How does a binder grip a surface that mixes greasy side chains, charges of both signs and exposed backbone? That is the problem posed by UPF0102 protein GCWU000321_00537 from Veillonellaceae, where a helix bearing hydrophobic and charged residues lies beside an arginine-rich strand.

The target: MGNTAFGRMGEDRACLYLEEKGMTLVTRNFRCKHGEIDLIMKDGSVFVFIEVKTRRSRLYGEPIEAVTVYKQRHIRYTAEVFLLARHLHDVRIRFDVVEVMMAPGRAVRLRHTRNAF

The starting nanobody: EVQLVESGGGLVQPGGSLRLSCAASGFTLSSFSNSWVRQAPGKGLEWIGEIQPGGSTRYNPSLKSLVTISRDNSKNTLYLQMNSLRAEDTATYYCTALDEPGGDTNDALFYWGQGTTVTVSS

Folding the sequences together gives this model.
Amino acid sequence: MGNTAFGRMGEDRACLYLEEKGMTLVTRNFRCKHGEIDLIMKDGSVFVFIEVKTRRSRLYGEPIEAVTVYKQRHIRYTAEVFLLARHLHDVRIRFDVVEVMMAPGRAVRLRHTRNAF
Amino acid sequence: EVQLVESGGGLVQPGGSLRLSCAASGFTLSSFSNSWVRQAPGKGLEWIGEIQPGGSTRYNPSLKSLVTISRDNSKNTLYLQMNSLRAEDTATYYCTALDEPGGDTNDALFYWGQGTTVTVSS
């Protein structure tokens, strides 16, 4: 991911893909002391906290790279901070991963894993 | 090789109209969902609308009255008609095709063009 233009391009593509599938953007790059969430979106009434993983290439057919337990804990904490800051109570939530594979002159390949953790 | 090539961009005055074209080669547009997307300078990507393989269309509610998407299957070309243009419509406009194959583990393929730039200015 990183702070490069490449990582931002991956997030832009993931956001567009998810919007095309009917989700709506709430905010991007929400940060707190202990973490950051790449995309926060709504899927109907469900708030979806999304980790975007951007890669140049991956071997065909390989499983999506799992989010580490450490990263999962930070994402969950950051999601709670978001909900408290926005006074959102008793809302349904979900944690997804979108893997974005980008190479120059190629189609963007995406894999969306719902309820990834 | 799969290509999407946008054209028809340029300088246009406020209140004017413009039609963008997207010529596809290496695949049949009507086999996939096709979309127009734009990116204003310094901003994120904004979805404009889509046309499905069967021809039904769906639009961003904030743009619905200003845009029309159509496809000429005999020319394998997607169009975006824009009316009542405003300075805020200044952007690079991209056409896309989304191949979302069936199956449990298949990746989606999101083809997109290099873009055509529209500048709305007095």
């Amino acid at each position: 991911m990183g702070n490069t233009a490449f990582g931002r391009m991956g997030e832009d593509r993931a956001c567009l893909y998810l919007e095309e599938k009917g989700m709506t953007l709430v905010t991007r790059n929400f940060r707190c002391k202990h973490g950051e969430i790449d995309l926060i979106m709504k899927d109907g009434s469900v708030f979806v906290f999304i980790e975007v993983k951007t890669r140049r290439s991956r071997l065909y057919g390989e499983p999506i790279e799992a989010v580490t337990v450490y990263k999962q804990r930070h994402i969950r904490y950051t999601a709670e901070v978001f909900l408290l800051a926005r006074h959102l109570h008793d809302v349904r939530i979900r944690f997804d991963v979108v893997e974005v594979m980008m190479a120059p002159g190629r189609a963007v390949r995406l894999r969306h894993t719902r309820n990834a953790f | 090789e799969v290509q999407l090539v946008e054209s028809g961009g340029g300088l246009v005055q406020p209140g004017g109209s413009l039609r963008l074209s997207c010529a596809a080669s290496g695949f049949t547009l009507s086999s996939f969902s096709n979309s127009w997307v734009r990116q204003a300078p310094g901003k994120g990507l904004e979805w404009i609308g889509e046309i499905q393989p069967g021809g039904s269309t769906r639009y961003n509610p904030s743009l619905k009255s200003l845009v029309t998407i159509s496809r000429d299957n005999s020319k394998n070309t997607l169009y975006l008609q824009m009316n009542s243009l405003r300075a805020e419509d200044t952007a690079t406009y991209y056409c896309t095709a989304l191949d979302e194959p069936g199956g449990d583990t298949n990746d989606a393929l999101f083809y997109w063009g290099q873009g055509t730039t529209v500048t709305v200015s007095s």

Every structure and binding effect described here is predicted by computation, not measured. Residues are numbered sequentially along each chain, without an antibody scheme, and belong to the binder unless marked as the target's. Each variant is built on, and compared with, the current lead, which at first is the starting nanobody.

## Variant 1: R58T, T105I, Y111F

R58 in CDR2 hydrogen-bonds to the backbone of target E20. In CDR3, T105 has no steady partner and Y111 rests on target A107. Are these swaps likely to strengthen binding?

Result: No, they are predicted to weaken it. No reliable pose emerges, so the contacts cannot say which swap is responsible.

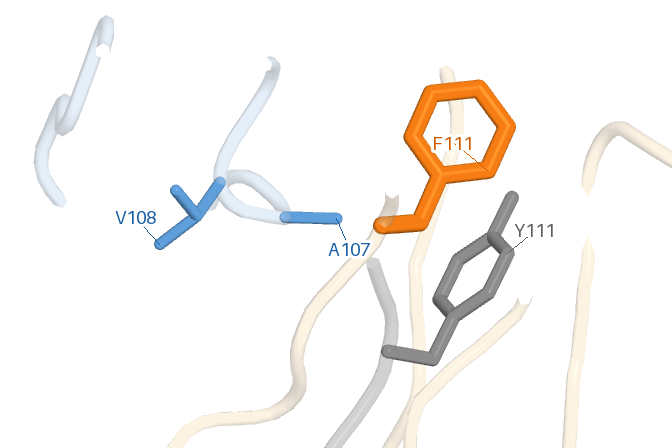
Y111F beside target A107 and V108, with the old side chain gray, the new one orange and the target's residues blue. Throughout, dashed lines are the polar contacts of just the one model drawn; the description keeps to bonds found in a majority of the models.

## Variant 2: N106D, L109E, F110R

In CDR3, N106 makes no lasting contact and L109 leans on target R109. F110 lies against target L16, Y17, V108 and L110, pairing backbones with that valine. Does adding three charges leave binding intact?

Result: Yes, and predicted binding improves greatly, making this the current lead. R110 keeps the backbone bond, touches target L16 and forms a salt bridge with target E20. D106 pairs backbones with target H112 and bridges to target R114, while E109 still meets target R109. Complementary charges probably help, though no swap is isolated.

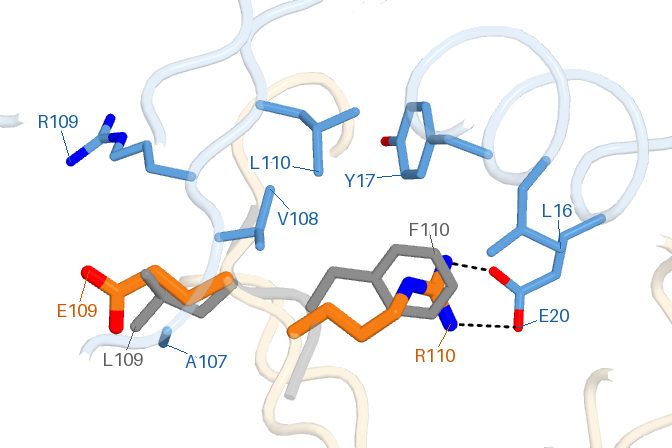
F110R and L109E with target L16, Y17, E20, V108 and R109.

## Variant 3: T105V, A108W, R110V

T105 is unengaged, A108 touches target Y17 and pairs backbones with target L110, and R110 bridges to target E20. These hydrophobic swaps would impair recognition. True?

Result: True, predicted recognition suffers badly, and no dependable pose is found. Valine cannot form the salt bridge, and tryptophan may crowd the paired backbones.

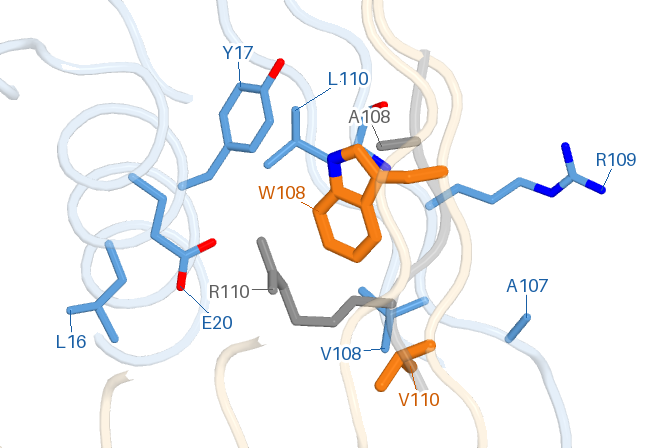
A108W and R110V with target L16, Y17, E20 and L110.

## Variant 4: R58N, L98M, D107K

R58 now only grazes target E20. In CDR3, L98 rests on target Y17 and D107 forms a salt bridge with target R111. Is stronger binding likely?

Result: No, the predicted effect is about neutral, and the swaps are not kept. The pose shifts: N58 is free, M98 meets target K21 and K107 meets target T113. New backbone bonds to target H112 and R114 may offset the lost bridge.

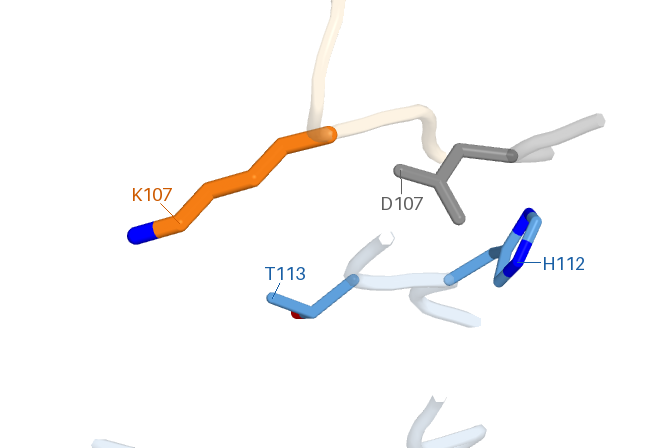
D107K near target H112 and T113, with the old binder laid onto the new pose.

## Variant 5: F32Y, P101F

Neither F32 in CDR1 nor P101 in CDR3 steadily touches the target. Does swapping them leave binding intact?

Result: Yes, and modelled binding improves, so both swaps enter the current lead. Y32 stays unengaged, while F101 settles against target Y60 and R109. That added aromatic surface is a plausible cause, although the swaps are only tested together.

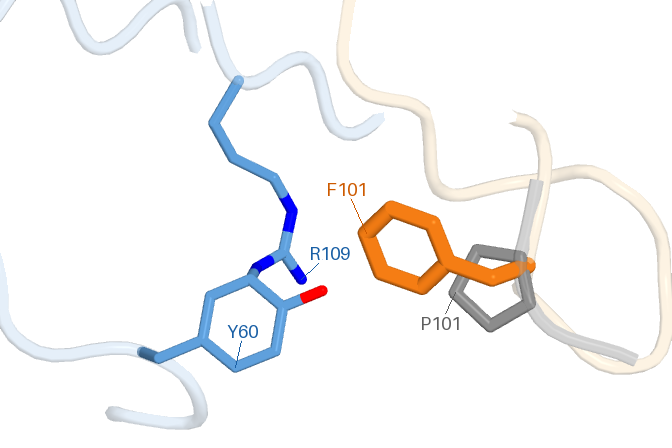
P101F with target Y60 and R109.

## Variant 6: D106E, D107G, E109A

D106 pairs backbones with target H112, D107 bridges to target R109 and R111, and E109 lies against target R109. Lengthening one acid and removing two would impair recognition. True?

Result: True, and the computed loss is large, with no trustworthy pose. Less negative charge faces the basic strand, and glycine may also loosen the loop.

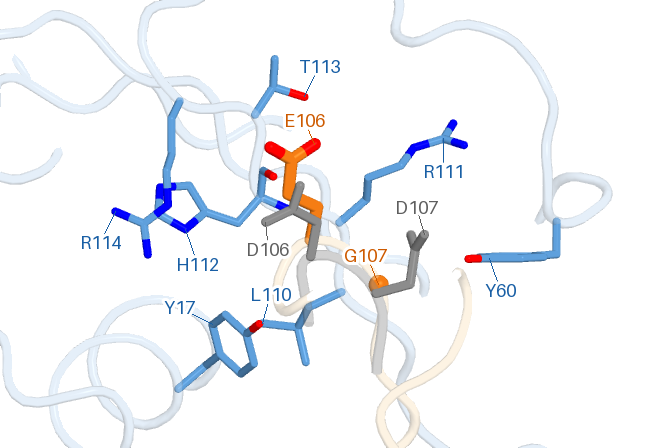
D106E and D107G near target R111, H112 and R114.

## Variant 7: D99E, E100Y, D107E

In CDR3, D99 has no stable partner, E100 brushes target Y17, and D107 bridges to target R109 and R111. Are these swaps likely to strengthen binding?

Result: Yes, a gain is predicted, and this becomes the current lead. E99 remains free, Y100 skims target Y17 and K21, and E107 lies along target R111, keeping that bridge. Framework W112 gains a backbone bond to target R106, while F101 leaves target Y60. The loop may seat better, but the contacts point to no single cause.

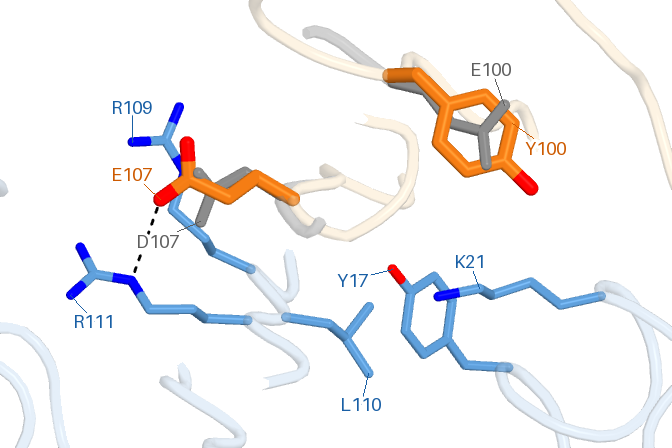
D107E and E100Y with target Y17, K21, R109 and R111.

## Variant 8: S35Y, E107L, A108W

S35 in CDR1 hydrogen-bonds to target E20, E107 bridges to target R111, and A108 sits against target Y17. Do these swaps leave binding intact?

Result: No, predicted binding is severely impaired. Y35 and L107 touch the same partners but lose the hydrogen bond and salt bridge. W108 adds a hydrogen bond to target Y17, yet the extra bulk seems a poor trade for those polar links.

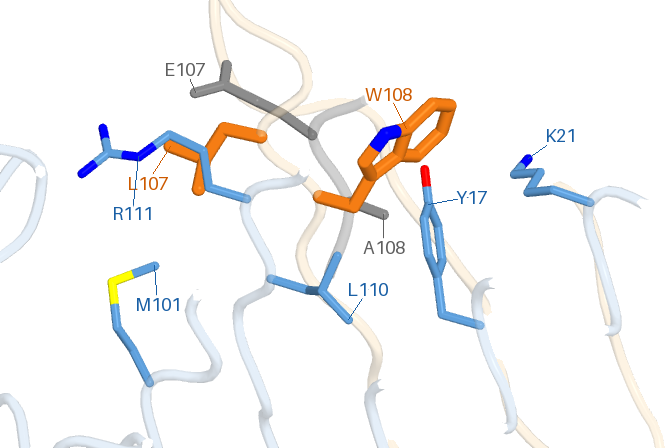
A108W and E107L with target Y17, L110 and R111.

## Variant 9: S35N, D106N

S35 hydrogen-bonds to target E20, and D106 bridges to target K21 and R114. Amides at both positions would impair recognition. True?

Result: True, recognition is expected to weaken. N35 hardly reaches target E20. N106 keeps its backbone pairing and hydrogen-bonds to target K21, but forms neither salt bridge. Since asparagine is shaped much like aspartate, the missing charge may contribute.

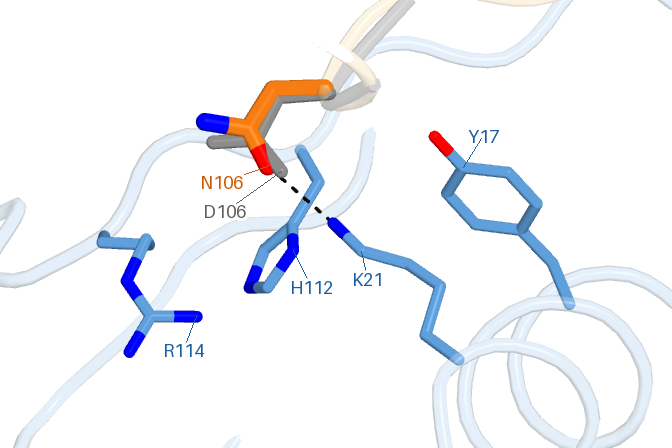
D106N with target Y17, K21, H112 and R114.

## Variant 10: D106Y, A108W, Y111W

D106 holds target K21 and R114, A108 touches target Y17, and Y111 covers target A107. Are larger, aromatic side chains likely to strengthen binding?

Result: No, they are predicted to weaken it sharply. All three rings find target surface and the backbone bonds at 106 and 108 survive, but the salt bridges at 106 vanish, as does the bond from S35 to target E20. Added packing apparently fails to compensate.

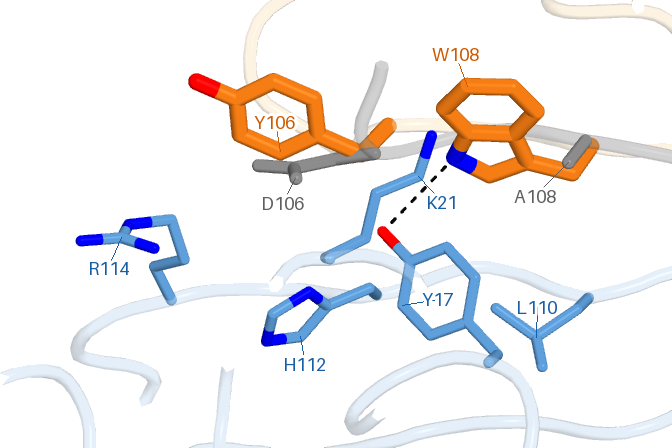
D106Y and A108W with target Y17, K21, L110, H112 and R114.

## Variant 11: L29I, Q52K, E99R

L29 in CDR1, Q52 in CDR2 and E99 in CDR3 all lack steady target contacts. Do these swaps leave binding intact?

Result: Yes, computed binding is essentially untouched, and the current lead stays. None of the new side chains engages the target, which probably explains why even a charge reversal is tolerated.

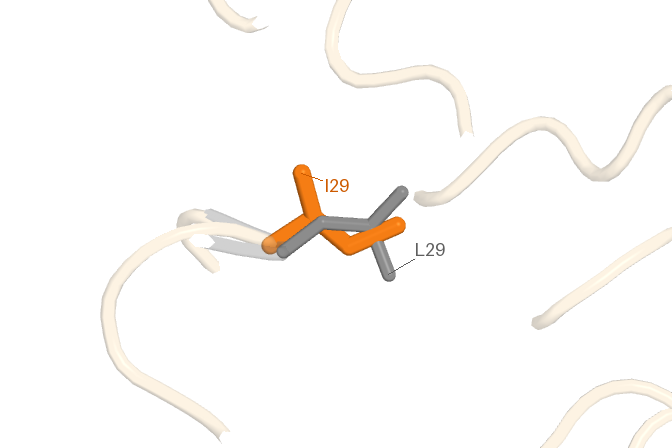
L29I, with no target residue close enough to draw.

## Variant 12: F101I, E107K, Y111A

F101 rests on target R109, E107 bridges to target R111, and Y111 lies on target A107. These swaps would impair recognition. True?

Result: True, modelled recognition falls steeply. The binder shifts, with I101 on target R111, K107 on target T113 and A111 scarcely in contact, and D106 loses its bridge to target K21. Lysine at 107 is tolerated in variant 4, so the loss of two rings may matter as well as charge.

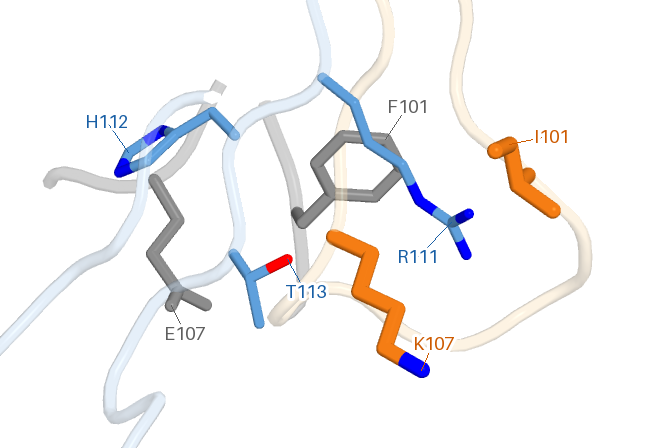
E107K and F101I near target R111, H112 and T113, with the old binder laid onto the new pose.

## Variant 13: L98I, R110G, Y111L

L98 grazes target E20, R110 touches target L16 and bridges to target E20, and Y111 meets target A107. Are these swaps likely to tighten binding?

Result: No, far weaker binding is predicted, without a credible pose. Glycine removes the whole arginine side chain and adds flexibility, a likely though unisolated cause.

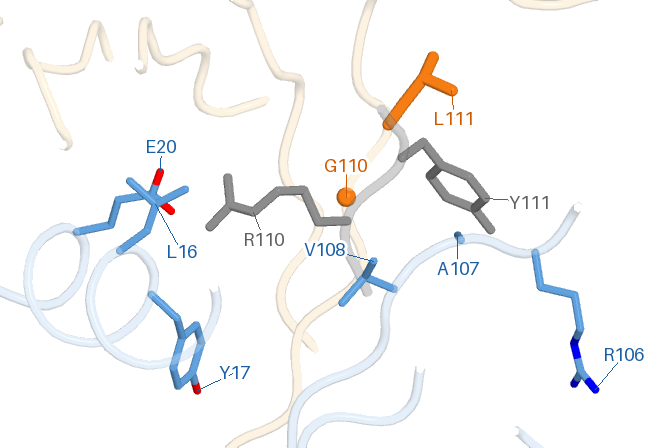
R110G and Y111L with target L16, E20, A107 and V108.

## Variant 14: T105L, E107F, R110Y

T105 has a backbone hydrogen bond to target Y17, while E107 and R110 bridge to target R111 and E20 respectively. Does binding survive these swaps intact?

Result: No, it is heavily impaired in the prediction, and the pose is uncertain. Neither ring can form a salt bridge, which may account for the loss.

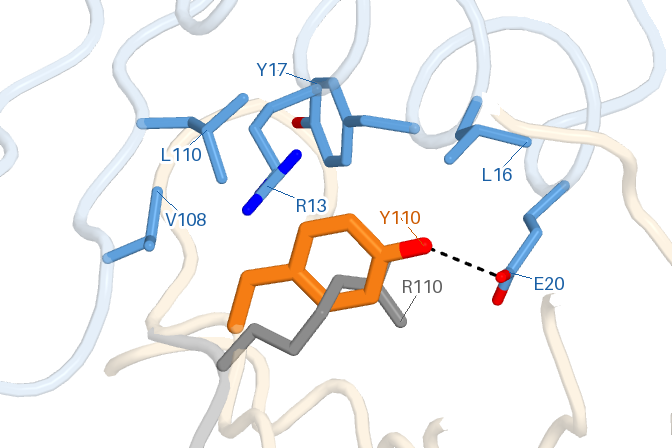
R110Y with target L16, Y17, E20 and V108.

## Variant 15: Q52K, E99R, R110F

Q52 and E99 are unengaged, and R110 spans target L16 and E20. Adding two basic residues while restoring the original phenylalanine would impair recognition. True?

Result: True, predicted recognition is far worse, with no convincing pose. Q52K and E99R appear harmless in variant 11, so R110F is the probable cause. Hydrophobic contact seems unable to replace the charge pairing with target E20.

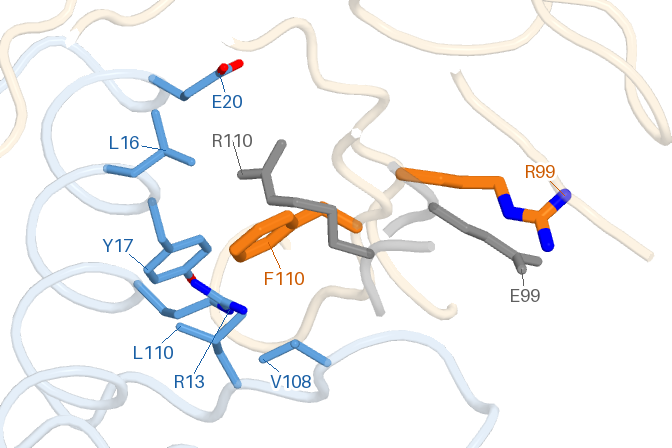
R110F and E99R with target L16, Y17, E20 and V108.

## Variant 16: E109Q, R110K

E109 touches target A107 and bridges to target R109, and R110 contacts target L16 and E20. Are these conservative swaps likely to strengthen binding?

Result: No, they are expected to weaken it. K110 keeps the salt bridge and backbone bond but loses target L16, Q109 only brushes the strand, and E107 loses its bridge to target R111. Arginine's broader shape may count, though the missing acid could equally explain the drop.

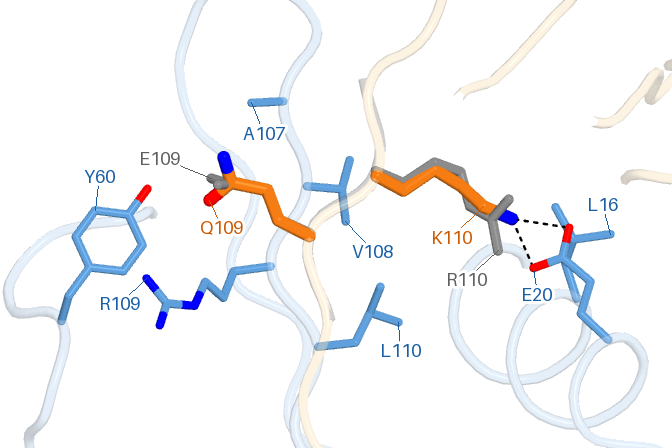
R110K and E109Q with target L16, E20, A107, V108 and R109.

## Variant 17: F101V, A108V, R110G

F101 leans on target R109, A108 on target Y17, and R110 on target L16 while bridging to target E20. Do these swaps leave binding intact?

Result: No, computed binding is greatly impaired, and no reliable pose remains. Glycine at 110 is again a suspect, although either valine may contribute.

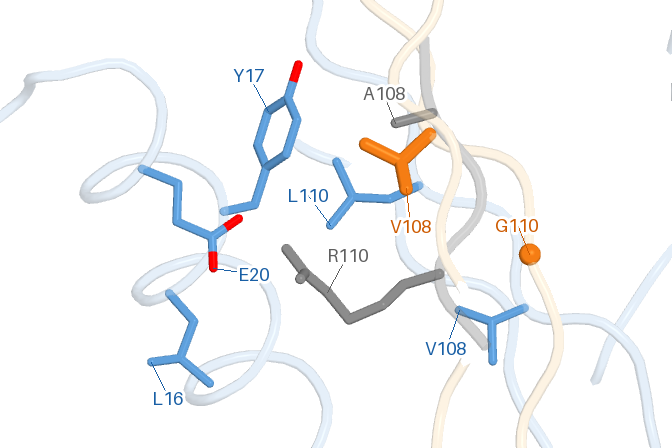
R110G and A108V with target L16, Y17, E20, V108 and L110.

## What the target wants

The best design is variant 7, predicted to bind far better than the start. It carries F32Y, D99E, E100Y, P101F, N106D, D107E, L109E and F110R.

Its sequence: EVQLVESGGGLVQPGGSLRLSCAASGFTLSSYSNSWVRQAPGKGLEWIGEIQPGGSTRYNPSLKSLVTISRDNSKNTLYLQMNSLRAEDTATYYCTALEYFGGDTDEAERYWGQGTTVTVSS

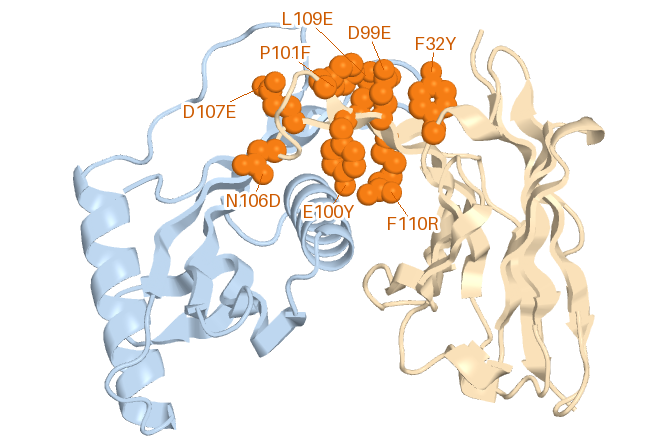
The whole final complex, with the target pale blue, the binder pale orange and the side chains that differ from the start as orange spheres.

The predictions favor a CDR3 that runs along the target's strand, with the backbones of D106, A108, R110 and the adjoining W112 bonded to target H112, L110, V108 and R106. They also favor matching charges: D106 with target K21 and R114, E107 with target R111, and E109 with target R109. The best-supported preference is arginine at 110, which both touches target L16 and pairs with target E20.

Around this core, the favored design keeps a small residue at 108, rings at 101 and 111, and serine at 35 for a hydrogen bond to target E20. Framework V37, W47 and W112 cover target L16, though they are never varied. Positions 29, 52 and 99 appear tolerant.

The predictions argue against replacing R110, stripping the loop's acids or putting tryptophan at 108. Because the swaps come in groups, these preferences remain inferences, but together they favor paired backbones and complementary charge over hydrophobic bulk in the middle of the site.